Researcher: The target is a short-chain dehydrogenase from Pseudomonas: MSSHISMTHNEHSIPVLLVSSEAPLDVLHSSAASRFLAVTQMMESLASLDISSAKGADVQQLAHAAAMLLRDGCDVMDVLGRQIRLRV

The starting nanobody, numbered sequentially rather than by an antibody scheme, is: EVQLVESGGGLVQAGGSLRLSCAASGFTFSVFFMYWYRQAPGKQRVVVASITSSGDALYSNSVKGRFTISRDNAKNTVYLQMNSLKPEDTAVYYCARFSAGGDYAELHWGQGTQVTVSS

Predicted structure:
Amino acid sequence: MSSHISMTHNEHSIPVLLVSSEAPLDVLHSSAASRFLAVTQMMESLASLDISSAKGADVQQLAHAAAMLLRDGCDVMDVLGRQIRLRV
Amino acid sequence: EVQLVESGGGLVQAGGSLRLSCAASGFTFSVFFMYWYRQAPGKQRVVVASITSSGDALYSNSVKGRFTISRDNAKNTVYLQMNSLKPEDTAVYYCARFSAGGDYAELHWGQGTQVTVSS
């Protein structure tokens, strides 16, 4: 039984970033929820700013940061869903 | 440990000016977008300005043309120059950076600095 599951964004296929599959379910949930909240706050702030003068590279940087957080949140949610399904 | 310390607030008459500073430490300042938020009494915090890692400024419509955000990467400092201040600009102003991963999953805030604009 693996106690840790690799996250999607590990460089060079080296498992540096891991999720503990044995963490309490509420910790897995709050960890994923906090990532989704962070992206929500980022997008709400961007929606409140005048971006007509923003450079494409800066928008790309924000999009990349959001995608990384969303992928991390999704990976943690996948672990949470797996643990829920493993009920005895 | 990430620290953001705002300063430069005070009492000013309408039409006046203030310059806020935010001293940052504990992270690689030059690669982060930095933000100024404000929170008026009884209201939610709202973003007023952002400066990208490349130094480009973005503003809310409520402050565009009156406020100027800037950064000095050598001093790990972000500034907000506030001109033509109005009573509706009265708020606690917060410096923020975006956080990702682990205990960095939300915007990190400073303690805030009070700006009061009298009519």

Modeller: All structures and binding effects here are computed predictions, not measurements.

Researcher: What does F98->I do in the binder's CDR3?

Modeller: The starting design has no reliable pose, so F98's contacts are unknown. Predicted affinity is lower with isoleucine. This variant cannot be placed reliably either, leaving no structural explanation.

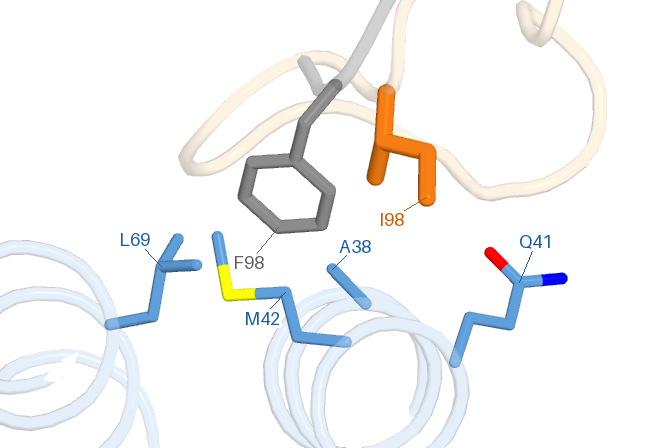
F98->I, with the old side chain gray, the new one orange and target residues A38, Q41, M42 and L69 blue. Throughout, dashed lines are the polar contacts of just the one model drawn; only those that persist from model to model count as bonds in the text.

Researcher: And F98->L, at the same position?

Modeller: Leucine is also disfavored by the calculation, so F98 stays. The pose remains uncertain, but both replacements are hydrophobic, which suggests that the ring's size or shape matters.

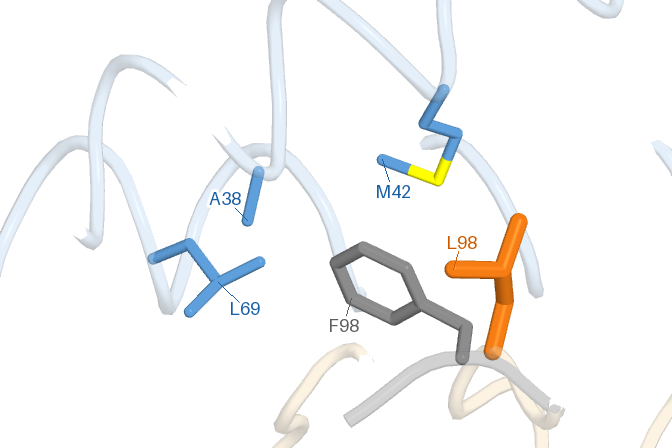
F98->L with target residues A38, M42 and L69.

Researcher: What about L107->F, further along CDR3?

Modeller: L107 has no assignable partners in the starting design. Predicted binding is about the same, so the baseline keeps leucine. The phenylalanine lies against target Q41 and M42, without a clear benefit.

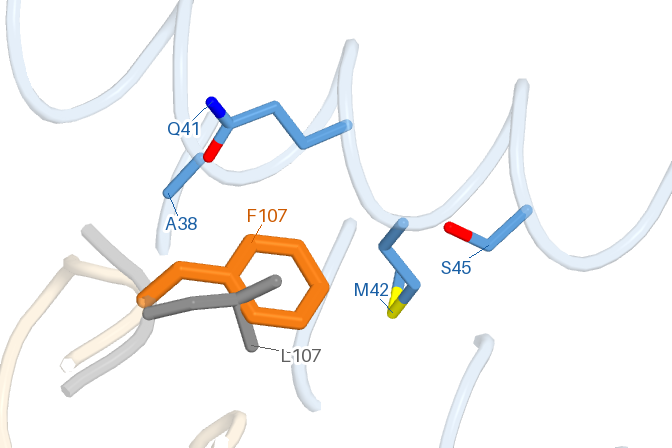
L107->F with target residues A38, Q41, M42 and S45.

Researcher: How does T52->H fare in CDR2?

Modeller: What T52 touches in the baseline is unresolved. Histidine is predicted to weaken binding and is dropped. It is bulkier and lacks threonine's hydroxyl, but without a dependable pose neither difference can be blamed.

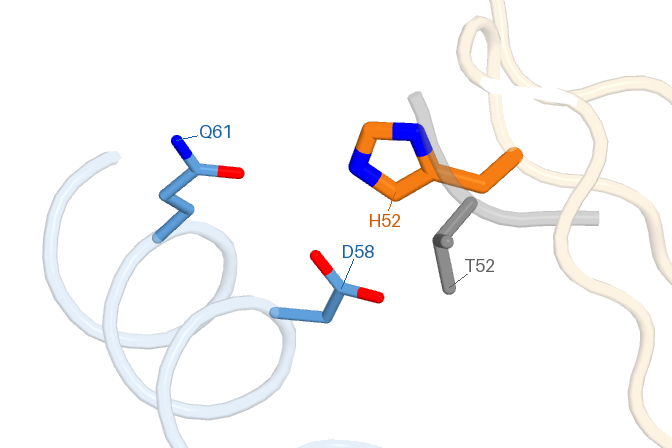
T52->H with target residues D58 and Q61.

Researcher: And Y59->W, also in CDR2?

Modeller: Y59's surroundings are likewise uncertain. Exchanging one aromatic for another leaves predicted affinity essentially unchanged. The nanobody still has no clear placement, and tyrosine stays.

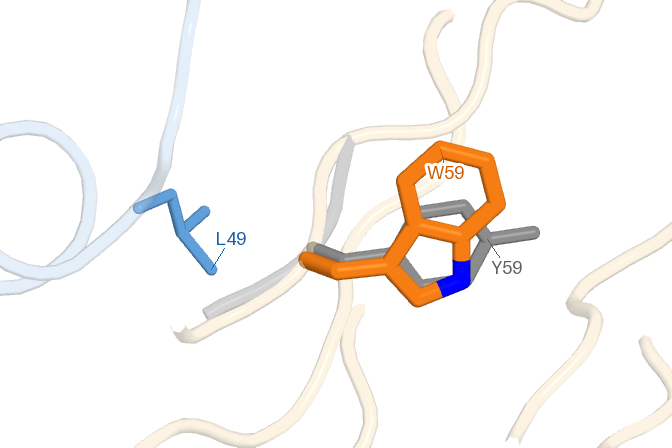
Y59->W with target residue L49.

Researcher: What happens with F33->H in CDR1?

Modeller: F33's contacts cannot be read from this baseline. Predicted binding is weaker, so phenylalanine is retained. A smaller, more polar ring may bury less favorably, though there is no trustworthy pose to support that.

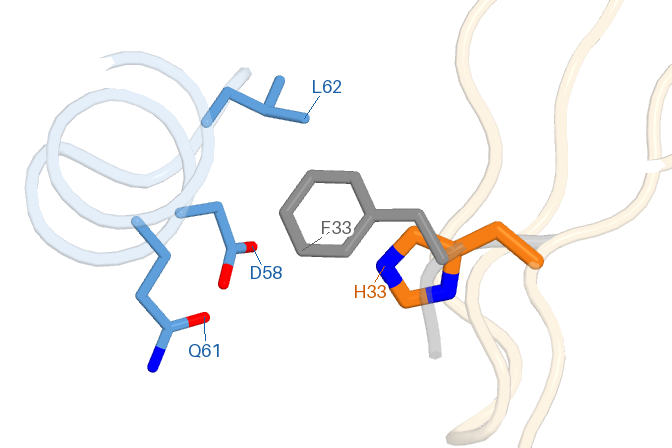
F33->H with target residues D58, Q61 and L62.

Researcher: What does E106->G do in CDR3?

Modeller: E106 also has no defined partners. Glycine is predicted to strengthen binding, and this variant becomes the baseline. The nanobody now has a credible pose, with G106 just grazing target A38. Removing the side chain may let the loop approach that helix or bend more easily.

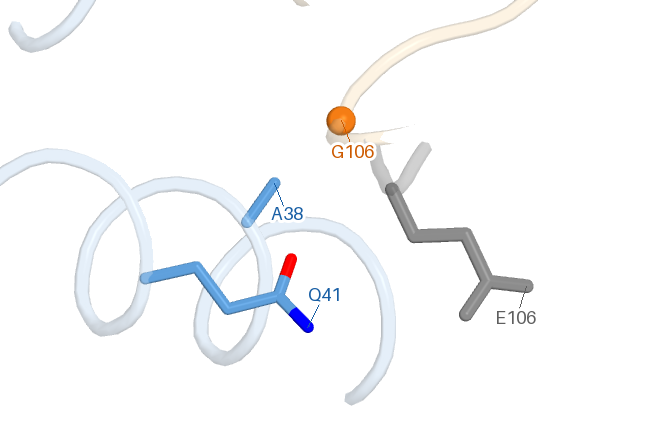
E106->G with target residues A38 and Q41.

Researcher: On that baseline, what about G102->R in the same loop?

Modeller: G102 makes no consistent contact with the target. Predicted affinity is higher with arginine, which is carried forward. R102 rests against target D72 and forms a salt bridge with it, while its backbone hydrogen-bonds to target R35. The long, positive side chain probably helps by reaching an acid that glycine cannot.

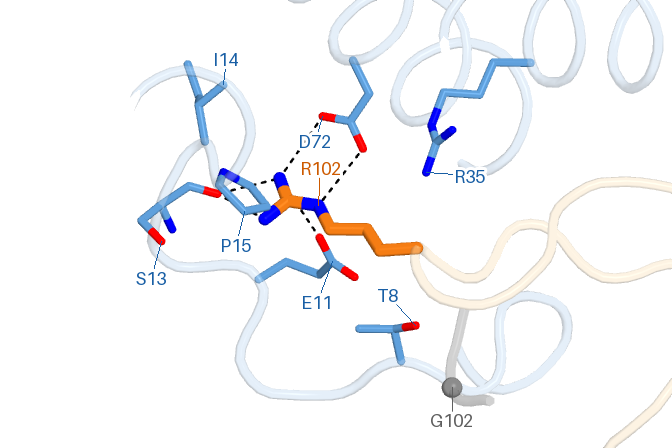
G102->R, with the old binder laid onto the new pose and target residues including E11, R35 and D72.

Researcher: What is the effect of L107->D?

Modeller: In the baseline, L107 sits against target Q41. Predicted binding is far weaker with aspartate, and leucine stays. The variant loses its defined pose, plausibly because a short, charged group is costly to bury where a hydrophobic side chain covers the helix.

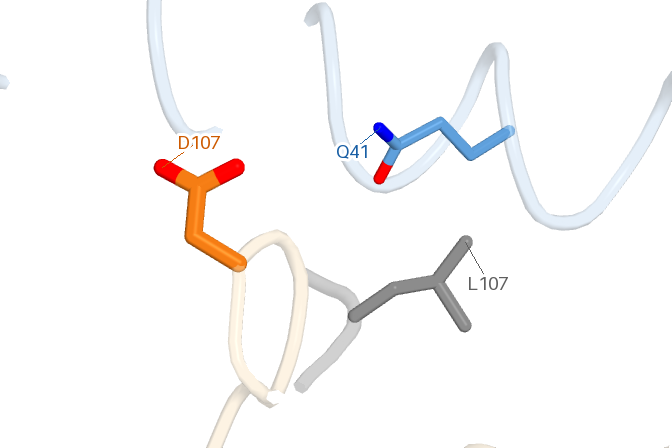
L107->D, with the variant laid onto the earlier design's pose and target residue Q41.

Researcher: And G106->H?

Modeller: G106 lightly brushes target A38 and Q41. Histidine is predicted to diminish binding and is not kept. It finds no stable partner, and the pose shifts. Binder R102 gains contact with target M68 but loses its backbone hydrogen bond to target R35, while binder F98 and A100 both leave target L69. A side chain here seems to displace CDR3.

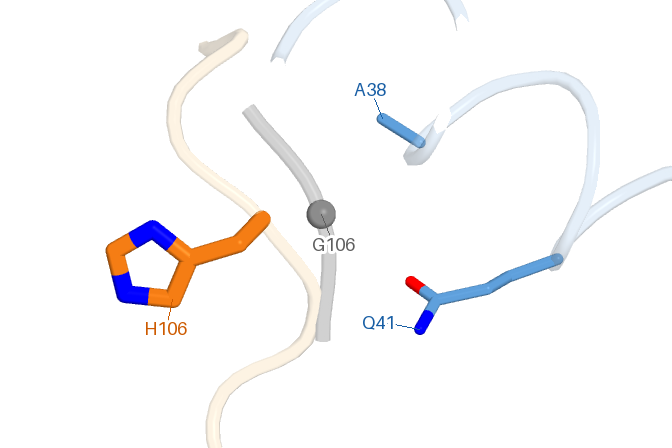
G106->H with target residues A38 and Q41.

Researcher: How does Y35->R fare in the binder's CDR1?

Modeller: Y35 makes only glancing contact with target L62. Arginine is strongly disfavored by the calculation, so tyrosine remains. No reliable pose survives. That light contact hardly explains so large an effect, although a charge may be poorly tolerated beside a hydrophobic surface.

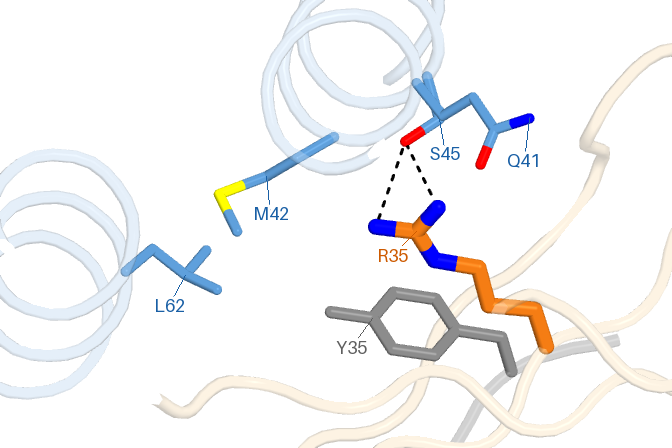
Y35->R with target residues Q41, M42, S45 and L62.

Researcher: What about G106->R?

Modeller: The comparison is again with glycine skimming target A38 and Q41. Predicted affinity is lower, and the baseline stands. R106 only just reaches target S34 in a shifted pose. Binder R102 picks up target M68, but binder F98 loses target A38 and L69, and binder A100 also loses L69. Glutamate, histidine and arginine all trail glycine, which points to limited room or backbone flexibility more than charge.

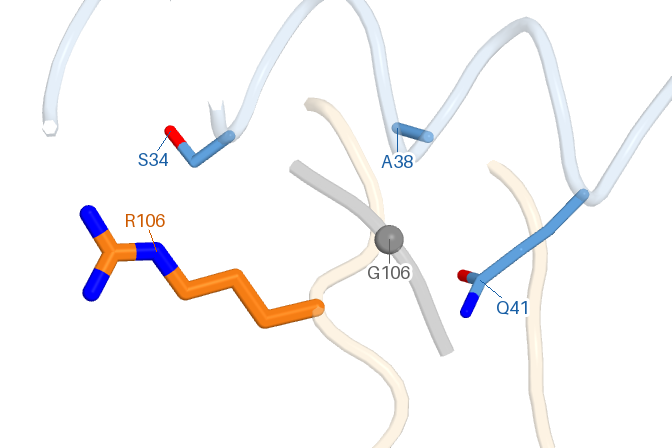
G106->R with target residues S34, A38 and Q41.

Researcher: What does L107->F do with G106 and R102 in the binder?

Modeller: L107 still leans on target Q41. This time predicted binding is stronger, and phenylalanine joins the baseline. F107 also lies against Q41, and the gains appear elsewhere: binder V31's backbone and binder S53 hydrogen-bond to target Q61, and binder T52 to target D58. The larger ring may seat the other loops better. Since the same mutation is neutral in the starting design, its benefit seems to depend on the altered CDR3.

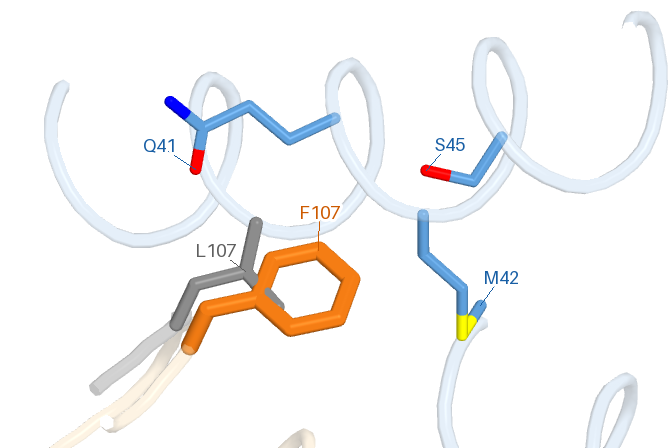
L107->F with target residues Q41, M42 and S45.

Researcher: And D56->S in CDR2?

Modeller: D56 contacts target K55 and forms a salt bridge with it, but also sits near the negative charge of target D58. Serine is predicted to boost binding and is carried forward. S56 hydrogen-bonds to target D58 and the backbone of target S53, while binder F107 gains contact with target M42. Replacing repulsion with hydrogen bonds apparently outweighs losing the salt bridge.

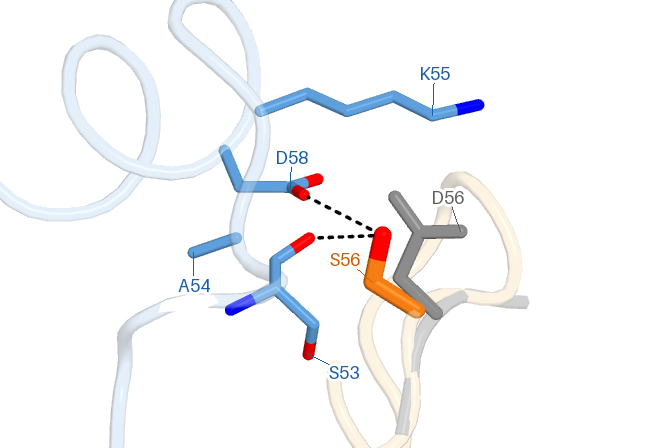
D56->S with target residues S53, A54, K55 and D58.

Researcher: What follows from S56->L?

Modeller: S56 has those hydrogen bonds to target D58 and the target S53 backbone. The calculation disfavors leucine, so serine stays. L56 rests on target A54 but keeps neither bond, and binder A57's backbone loses its hydrogen bond to target S53. A hydrophobic contact seems a poor substitute for this polar network.

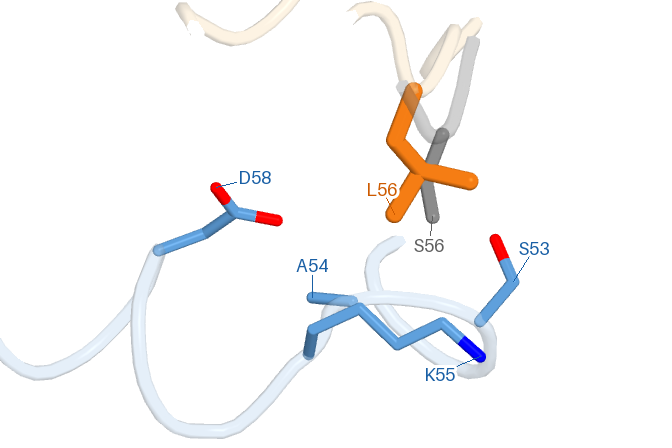
S56->L with target residues S53, A54, K55 and D58.

Researcher: And S54->E, nearby in CDR2?

Modeller: Binder S54 hydrogen-bonds to target D58. Glutamate is predicted to weaken binding and is dropped. E54 has no lasting target contact. Binder S56 gains a hydrogen bond to target K55, and binder K64 meets target D50. However, binder V31 and S53 lose their bonds to target Q61, as binder T52 does to target D58. Repulsion from D58 probably unsettles the loop.

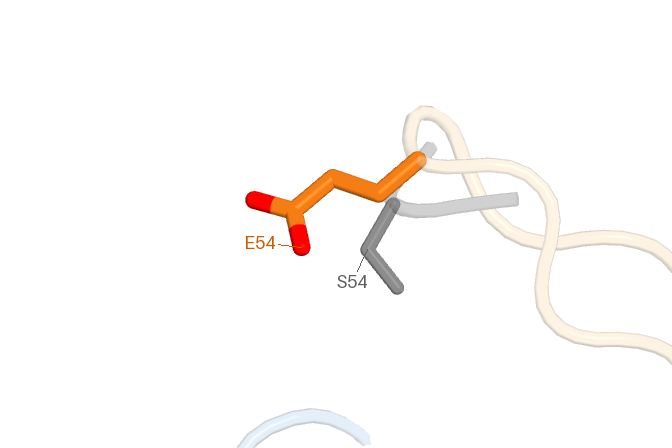
S54->E, with the old binder laid onto the new pose and no target residue close enough to be drawn.

Researcher: Which variant comes out best overall?

Modeller: The one carrying D56->S + G102->R + E106->G + L107->F. Its predicted binding is far stronger than the starting design's, and its interface is modelled with confidence.

Its sequence is: EVQLVESGGGLVQAGGSLRLSCAASGFTFSVFFMYWYRQAPGKQRVVVASITSSGSALYSNSVKGRFTISRDNAKNTVYLQMNSLKPEDTAVYYCARFSAGRDYAGFHWGQGTQVTVSS

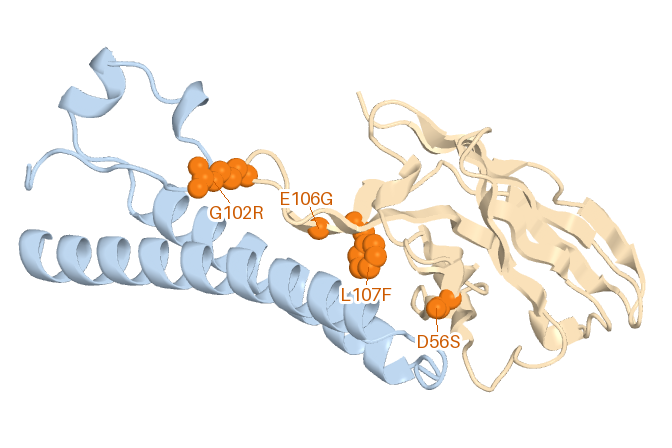
The whole final complex, with the target pale blue, the binder pale orange and side chains that differ from the start as orange spheres.

Researcher: What does this target want from a binder?

Modeller: The predictions favor aromatic side chains against its helices. Binder F98 covers target A38, M42 and L69, binder F107 covers target Q41 and M42, and binder F33 lies on target D58, Q61 and L62. Within CDR3, they also favor glycine at 106 and arginine at 102, although R102's salt bridge is not among the final modelled contacts, so its role there is uncertain.

In CDR2, they favor small side chains bearing hydroxyls. Binder T52, S54 and S56 all hydrogen-bond to target D58.

Other contacts appear in the model but have little or no testing by mutation. Binder S53 and V31's backbone hydrogen-bond to target Q61, and binder Y37 to target S45. Binder A100 meets target A65 and L69, while binder V47 and L58 gather around target L49. Target D50 forms a salt bridge with binder K64 and a backbone-to-backbone hydrogen bond with binder Y59.

The predictions argue against acids at binder positions 54 and 56, bulky residues at 52, 56 and 106, aspartate at 107, arginine at 35, and smaller replacements for the phenylalanines at 33 and 98.